Biochemist: The target is a DUF5606 domain-containing protein from Bacteroidota: MNLEKYVAVSGMPGIFKLVSTRNNGLLVADMDTEKTKFYTMRKHQFTPLGSVAIYTYGDAVAIGDVFKAMHDQQAENPILEPNAPAPQLFDYFDKILPDFDRDRVFISDIKKVIKWYNFLDKRNALDFSGKDAKSEEE

The starting antibody Fv, numbered sequentially along its heavy (HC) and light (LC) chains, is: VH: QVQLVQSGAEVKKPGASVKVSCKASGYTFTDHILNWVRQAPGQGLEWMGDIAMKREKTQYDKKFQGRVTMTRDTSISTAYMELSRLRSDDTAVYYCARLERDIRIILDFDVWGQGTTVTVSS VL: DIQMTQSPSFLSASVGDRVTITCRASQGIGLGLAWYQQKPEKAPKRLIYAAFVLDSGVPSRFSGSGSGTEFTLTISSLQPEDFATYYCQQGLSNRRTFGQGTKLEIK

Predicted starting complex, target first:
């Protein structure tokens, strides 16, 4: 799964596609309308999803692998609403990422992971086709 | 304005301990993980460990395990790093550094303290 | 542990030169890399996060690229104030590691 083209922008809902980097900001595209917009580094921070990892008591886990676990388990472990009670969100994440670091991962992080998953999944942007699993079935 | 202000320079003898403080301001202290990084004269940056603020949960680099203790006092927004059984090769500048936390889950340092020089000499 | 190897360790260049510093990770880290600038007797300052995103207030002559195991920091037209040591740092592992540094000297 390649998430390098997806970027979140501080203060803005959802996820954008990276179009280009500029001197003082990023040019991004809305994933529904394809309309481009420029966001300045003076006013915004940027989160390319390819840079995101979740703390565990071992090494951190890249968010693409977290998304794959969420997808693969959803029949047995339905994805919770982001506004679910905190104990339930922690219990959900225990199943997704059994060794996640409860001291370094906040509820707001879990909510954000769920919101990002739902945003990308709704738009068919998550590719679980087995490229990472080295499937012979293609 | 986010700041990390460290305690002043220290001169120590081998075998002693040193405790460096890092006072945070301009943000919610418990929302961020603080890290300690040192730099020996003419050398690169060396990560020592970090501390999560809510339950005072620490992790230390293997090199310092058993000699370093990281603590914090949330009532005064201050973190501490104590290094015991000092040797001459512990002579370095010691930095506290804040892990960025806002909307990003990126493990890098957005704010650094000014550094605390610790000199270990007989 | 993820080992970070920078090259070169020293670089001598003239004002106006294009400068490239390379950082290699011992295993894939996606875009989980930061670049820091450190001037003599100062704390490090973050220049670039997430491999390619310039921090606020960083001059546009700085750029970052790469993903996975190979990363570059580029200064397109070296200025006198760029005289510093540059460090890469991986942000994927809980145990953060830095490259050994690249000291940039003006000729």

Structural biologist: All structures and binding effects here are computed, not measured, and may be mistaken.

Biochemist: In the first round, does HC K57→W/R104→W bind more tightly or more loosely than the starting baseline?

Structural biologist: More loosely, by prediction. HC W57 keeps contact with target D103 and reaches Y57, but drops the backbone hydrogen bond to target R104. HC W104 adds a hydrogen bond to target T47, which the arginine only rested against. Both mutations remove positive charge, and neither can be blamed alone.

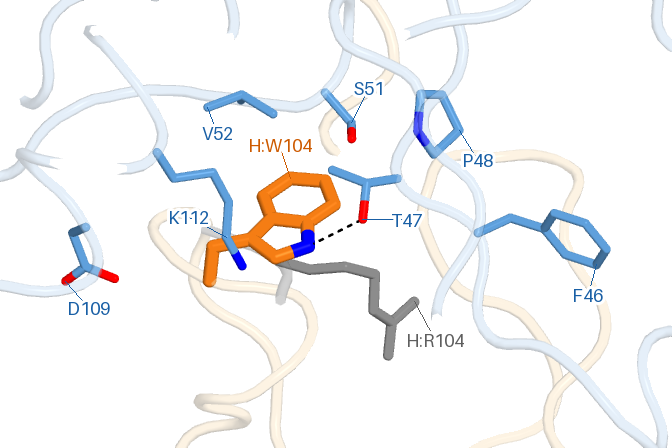
HC R104→W, with the old side chain gray, the new one orange and target residues, including T47 and D109, blue. The close-ups each come from a single predicted structure, whose polar contacts are dashed; the discussion ignores those that don't recur across predictions.

Biochemist: Describe how HC K57→L alone compares with the baseline.

Structural biologist: It is predicted to bind more weakly. Leucine keeps both the packing on target D103 and the backbone bond to target R104, so the contacts don't explain it. I infer that lysine's charge is useful beside the acidic D103.

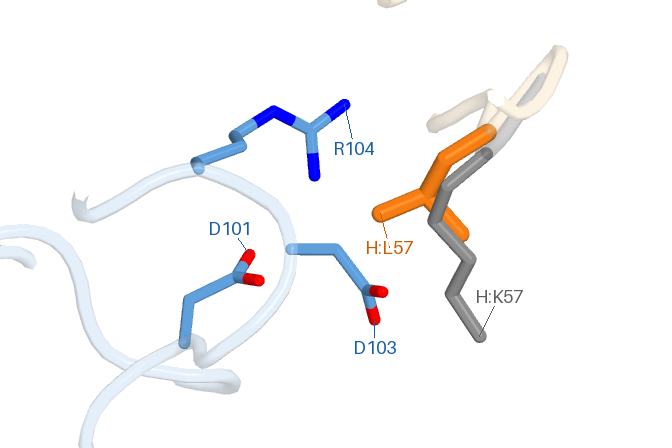
HC K57→L with target D101, D103 and R104.

Biochemist: Is HC D31→G/D102→N a stronger binder?

Structural biologist: No, modelled binding is about the same. HC position 31 grazes target F106 either way, while HC N102 stays near target Q45 and loses a faint contact with K112. Neither acid seems essential.

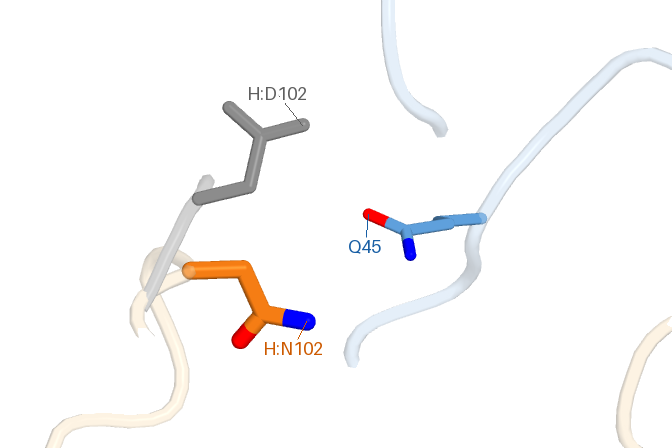
HC D102→N with target Q45.

Biochemist: Does HC R55→K/I103→L tighten or loosen binding?

Structural biologist: Neither, in the prediction. HC K55 loses the arginine's salt bridge to target D103, while HC L103 settles against target K112 and W116, which isoleucine only brushed. The loss and gain may cancel.

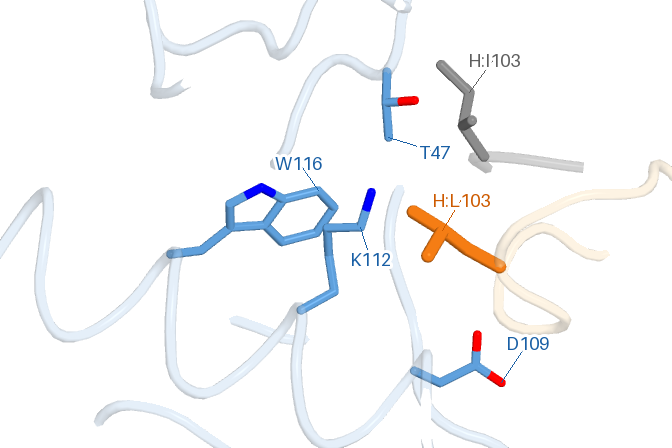
HC I103→L near target K112 and W116, with the old binder overlaid on the new pose.

Biochemist: How does LC S56→N compare?

Structural biologist: It is expected to bind much as the baseline does. Serine has no stable partner, and asparagine only skims target M41 and R42, as suits a position on the rim.

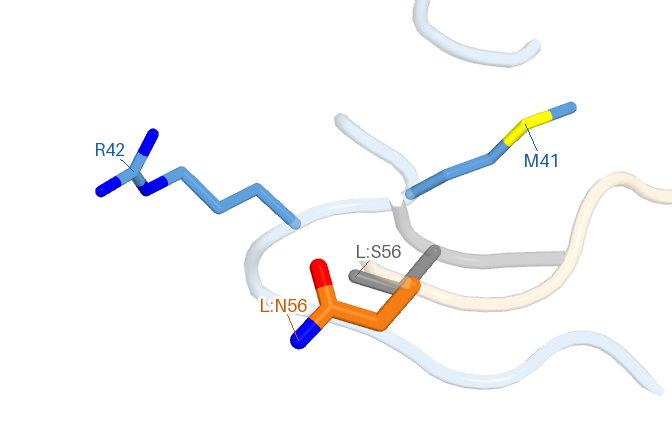
LC S56→N with target M41 and R42.

Biochemist: Is LC Y49→N/N94→M stronger?

Structural biologist: No, it is predicted to be weaker. The framework residue LC Y49 hydrogen-bonds to the backbone of target F46, and asparagine appears too short to reach. LC M94 gives up packing on target Y55 and bonds to the T56 and G58 backbone, gaining a backbone bond to D59. Losing the tyrosine is a plausible cost, though this round doesn't isolate it.

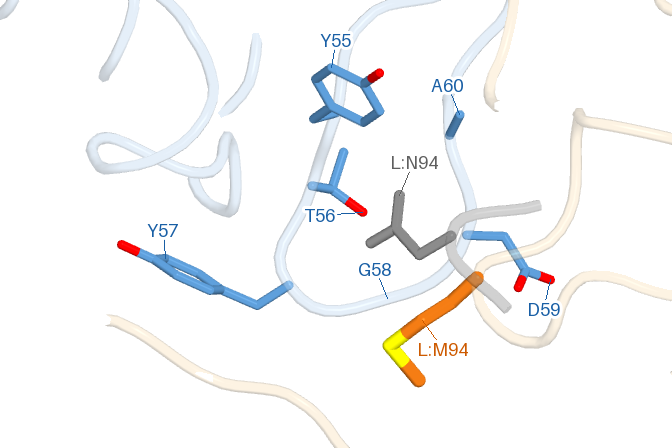
LC N94→M beside the target stretch from Y55 to A60.

Biochemist: Would LC G30→H/A50→N bind more tightly or more loosely?

Structural biologist: Far more loosely, as modelled. LC H30 reaches target A62, where glycine only grazed G50. LC N50 keeps alanine's contact with target P48 and adds hydrogen bonds to S51 and the F46 backbone. Those gains don't explain the drop; perhaps the alanine's space accommodates a larger residue poorly.

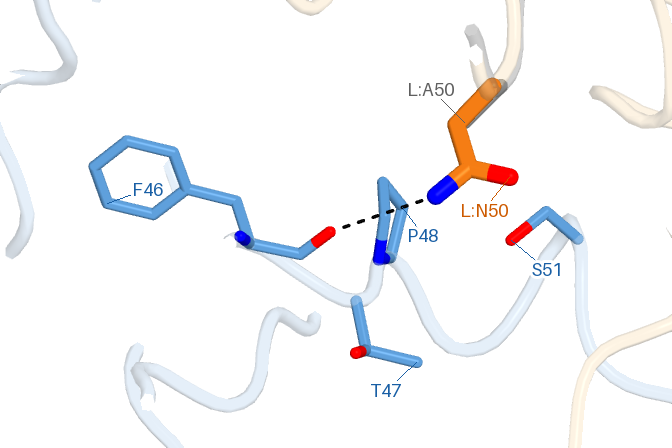
LC A50→N with target F46, T47, P48 and S51.

Biochemist: Describe how LC G30→S/S56→W fares.

Structural biologist: Its computed binding roughly matches the baseline, still the starting design. LC S30 gains a hydrogen bond to the backbone of target G50, and LC W56 now lies against target R42. Such peripheral contacts may only just repay the cost of displacing water.

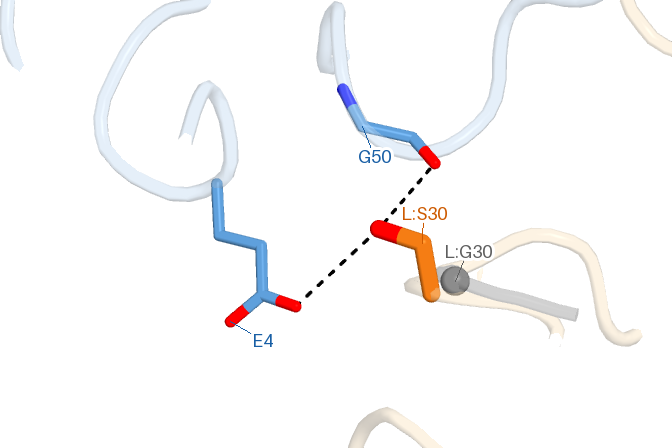
LC G30→S with target E4 and G50.

Biochemist: Does LC A50→Y/S93→K make a stronger binder?

Structural biologist: No, a far weaker one is predicted. LC Y50 spreads beyond target P48 onto F46, T47 and S51, while LC L31 loses its packing on target E4 and G50 and its backbone bond to G50. LC K93, like the serine, hardly engages. Bulk at LC position 50 may displace the neighbouring loop.

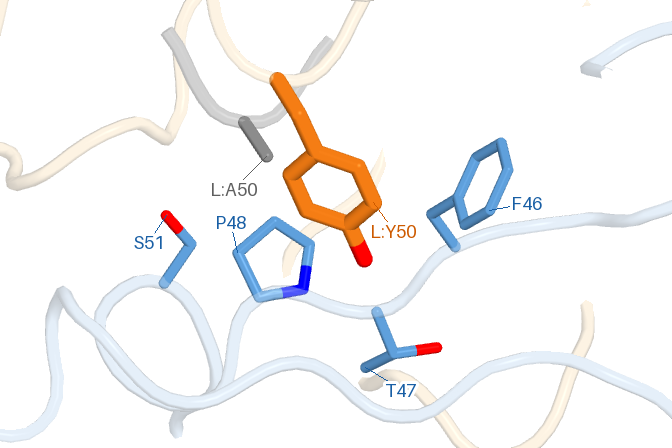
LC A50→Y with target F46, T47, P48 and S51.

Biochemist: Is binding tighter or looser with LC G32→A?

Structural biologist: Tighter, by prediction, so this becomes the baseline. Glycine only brushed target G50 and S51, whereas the new methyl rests on S51. HC I106 shifts from target S51 to A53 and I54, forming a backbone bond with A53, and HC L107 leaves target Y55. The methyl probably fills a small gap and resettles the HC CDR3 loop.

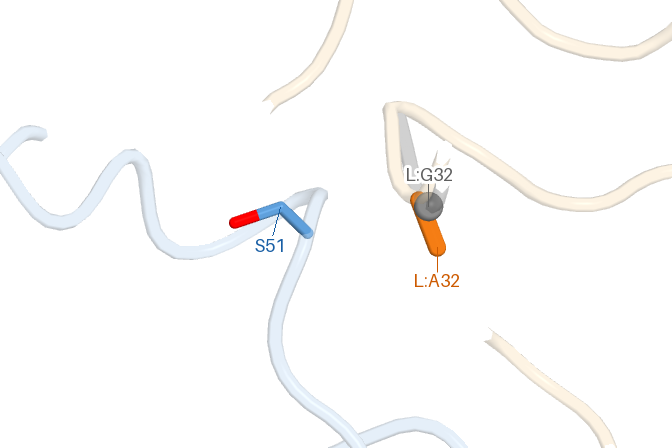
LC G32→A with target S51.

Biochemist: How does HC I105→L compare with that baseline?

Structural biologist: Predicted binding is about equal, so isoleucine stays. Leucine holds target V52 and D109 but loses I54. HC I106 lets go of target A53, while HC L107 regains Y55. It looks like an even exchange between similar hydrophobic shapes.

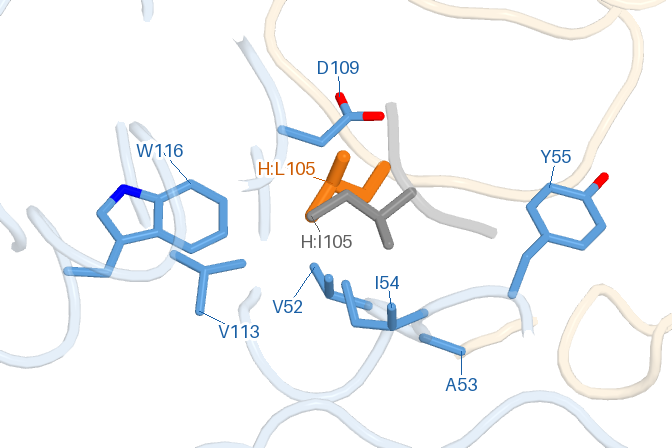
HC I105→L among target residues including V52, I54, D109 and W116.

Biochemist: Is HC A52→Y with LC I29→T/A32→T/L54→M stronger?

Structural biologist: No, it is modelled as weaker. HC Y52 keeps target D103 but trades R104 for F106. LC T29 still skims target G50, LC T32 still meets S51, and LC M54 adds N23 to its M41 contact. Enlarging either alanine could strain a close fit, but the effects can't be separated.

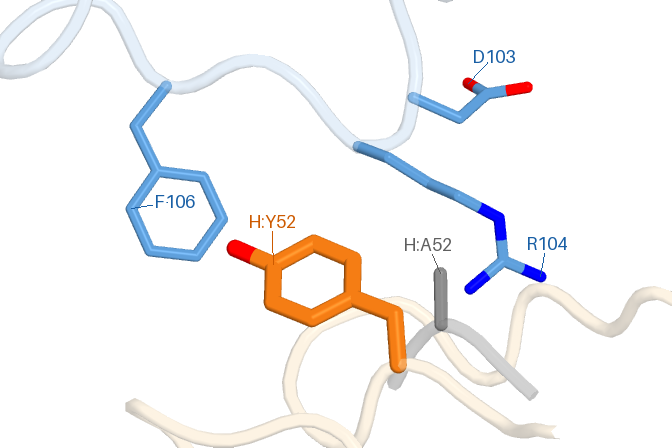
HC A52→Y with target D103, R104 and F106.

Biochemist: Does HC L99→W/R101→V with LC Y49→G/L54→M bind more tightly or more loosely?

Structural biologist: Far more loosely, the prediction says. HC V101 loses target F106, LC G49 loses the bond to target F46, and HC E100 no longer bonds to target Q45. HC W99 adds target R104 to its Y55 contact, and LC M54 again adds target N23, apparently without compensating. Both rounds that remove LC Y49 suffer, which suggests it matters.

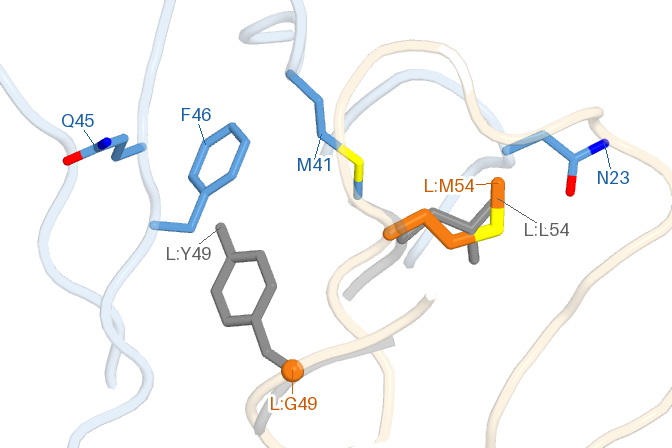
LC Y49→G/L54→M with target N23, M41, Q45 and F46.

Biochemist: Describe HC T58→A/L107→R against the baseline.

Structural biologist: It is predicted to bind more tightly, and both mutations carry forward. The contacts don't show why. HC position 58 stays marginal to target R104, HC R107 lacks even leucine's slight touch on target S51, and HC I106 loses its bond to target A53 and its packing on I54. Longer-range attraction to the target's acidic residues is one possibility.

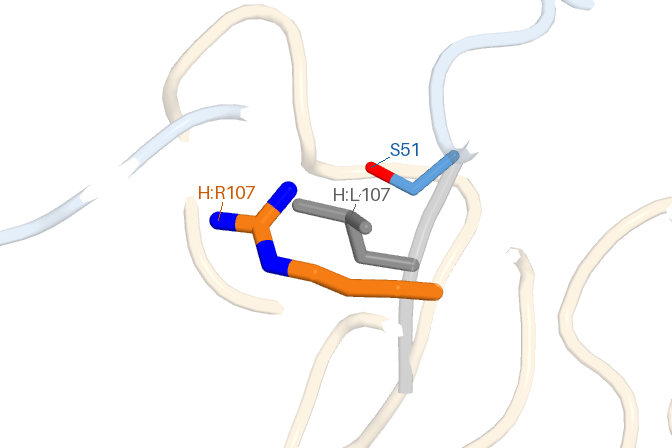
HC L107→R with target S51.

Biochemist: Is HC I103→N with LC V53→M/N94→R/R96→F a stronger binder?

Structural biologist: Yes, stronger as computed, and it becomes the baseline. HC N103 turns a glancing contact with target T47 into a hydrogen bond. LC M53 keeps target F46 and P48 and exchanges M41 for L26, a hydrophobic patch suited to methionine. LC R94 swaps bonds to the target T56 and G58 backbone for a backbone bond to D59, and LC F96 loses the hydrogen bond to target Y55. HC R107 and LC L92 now engage target A60.

LC M94 made similar contacts in a variant predicted to be weaker, so arginine's charge near target D59 may help, or the accompanying mutations may make the difference.

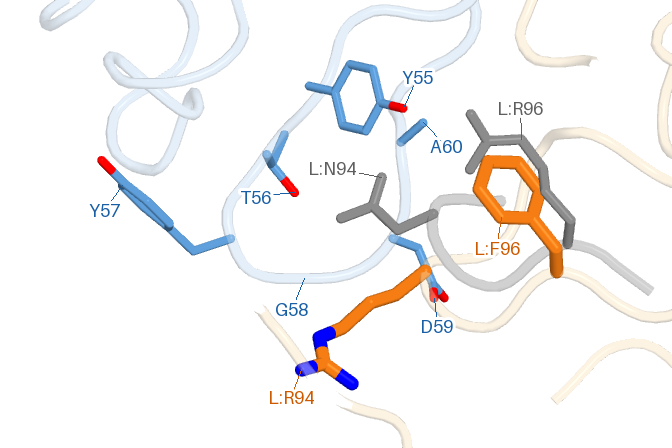
LC N94→R/R96→F beside the target stretch from Y55 to A60.

Biochemist: Which design is best overall?

Structural biologist: The one carrying HC T58→A/I103→N/L107→R and LC G32→A/V53→M/N94→R/R96→F, predicted to bind far better than the start: VH: QVQLVQSGAEVKKPGASVKVSCKASGYTFTDHILNWVRQAPGQGLEWMGDIAMKREKAQYDKKFQGRVTMTRDTSISTAYMELSRLRSDDTAVYYCARLERDNRIIRDFDVWGQGTTVTVSS VL: DIQMTQSPSFLSASVGDRVTITCRASQGIGLALAWYQQKPEKAPKRLIYAAFMLDSGVPSRFSGSGSGTEFTLTISSLQPEDFATYYCQQGLSRRFTFGQGTKLEIK

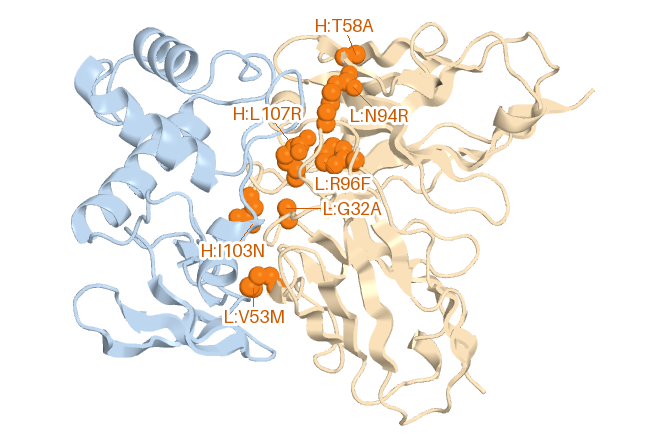
The whole final complex, with the target pale blue, the binder pale orange and side chains that differ from the start as orange spheres.

Biochemist: What does this target want from a binder?

Structural biologist: The predictions favor a close fit along target residues 46 to 53. That means tyrosine at LC 49 for the backbone bond, alanines at LC 32 and 50, and hydrophobic side chains at LC 31, 52 and 53 and HC 105 and 106. Around target D103 and R104, they favor complementary charge, with HC K57 beside the aspartate and HC D50 paired with the arginine.

Alanine at LC 32 is the only gain isolated by a single mutation. Arginines at HC 107 and LC 94 near target D59 and A60, asparagine at HC 103 and methionine at LC 53 are favored only within their combinations.

The predictions argue against a hydrophobic replacement for HC K57 and, from combined mutations, against enlarging LC A50 or shortening LC Y49. Extra contact at the rim, as at LC 56, brings no evident benefit.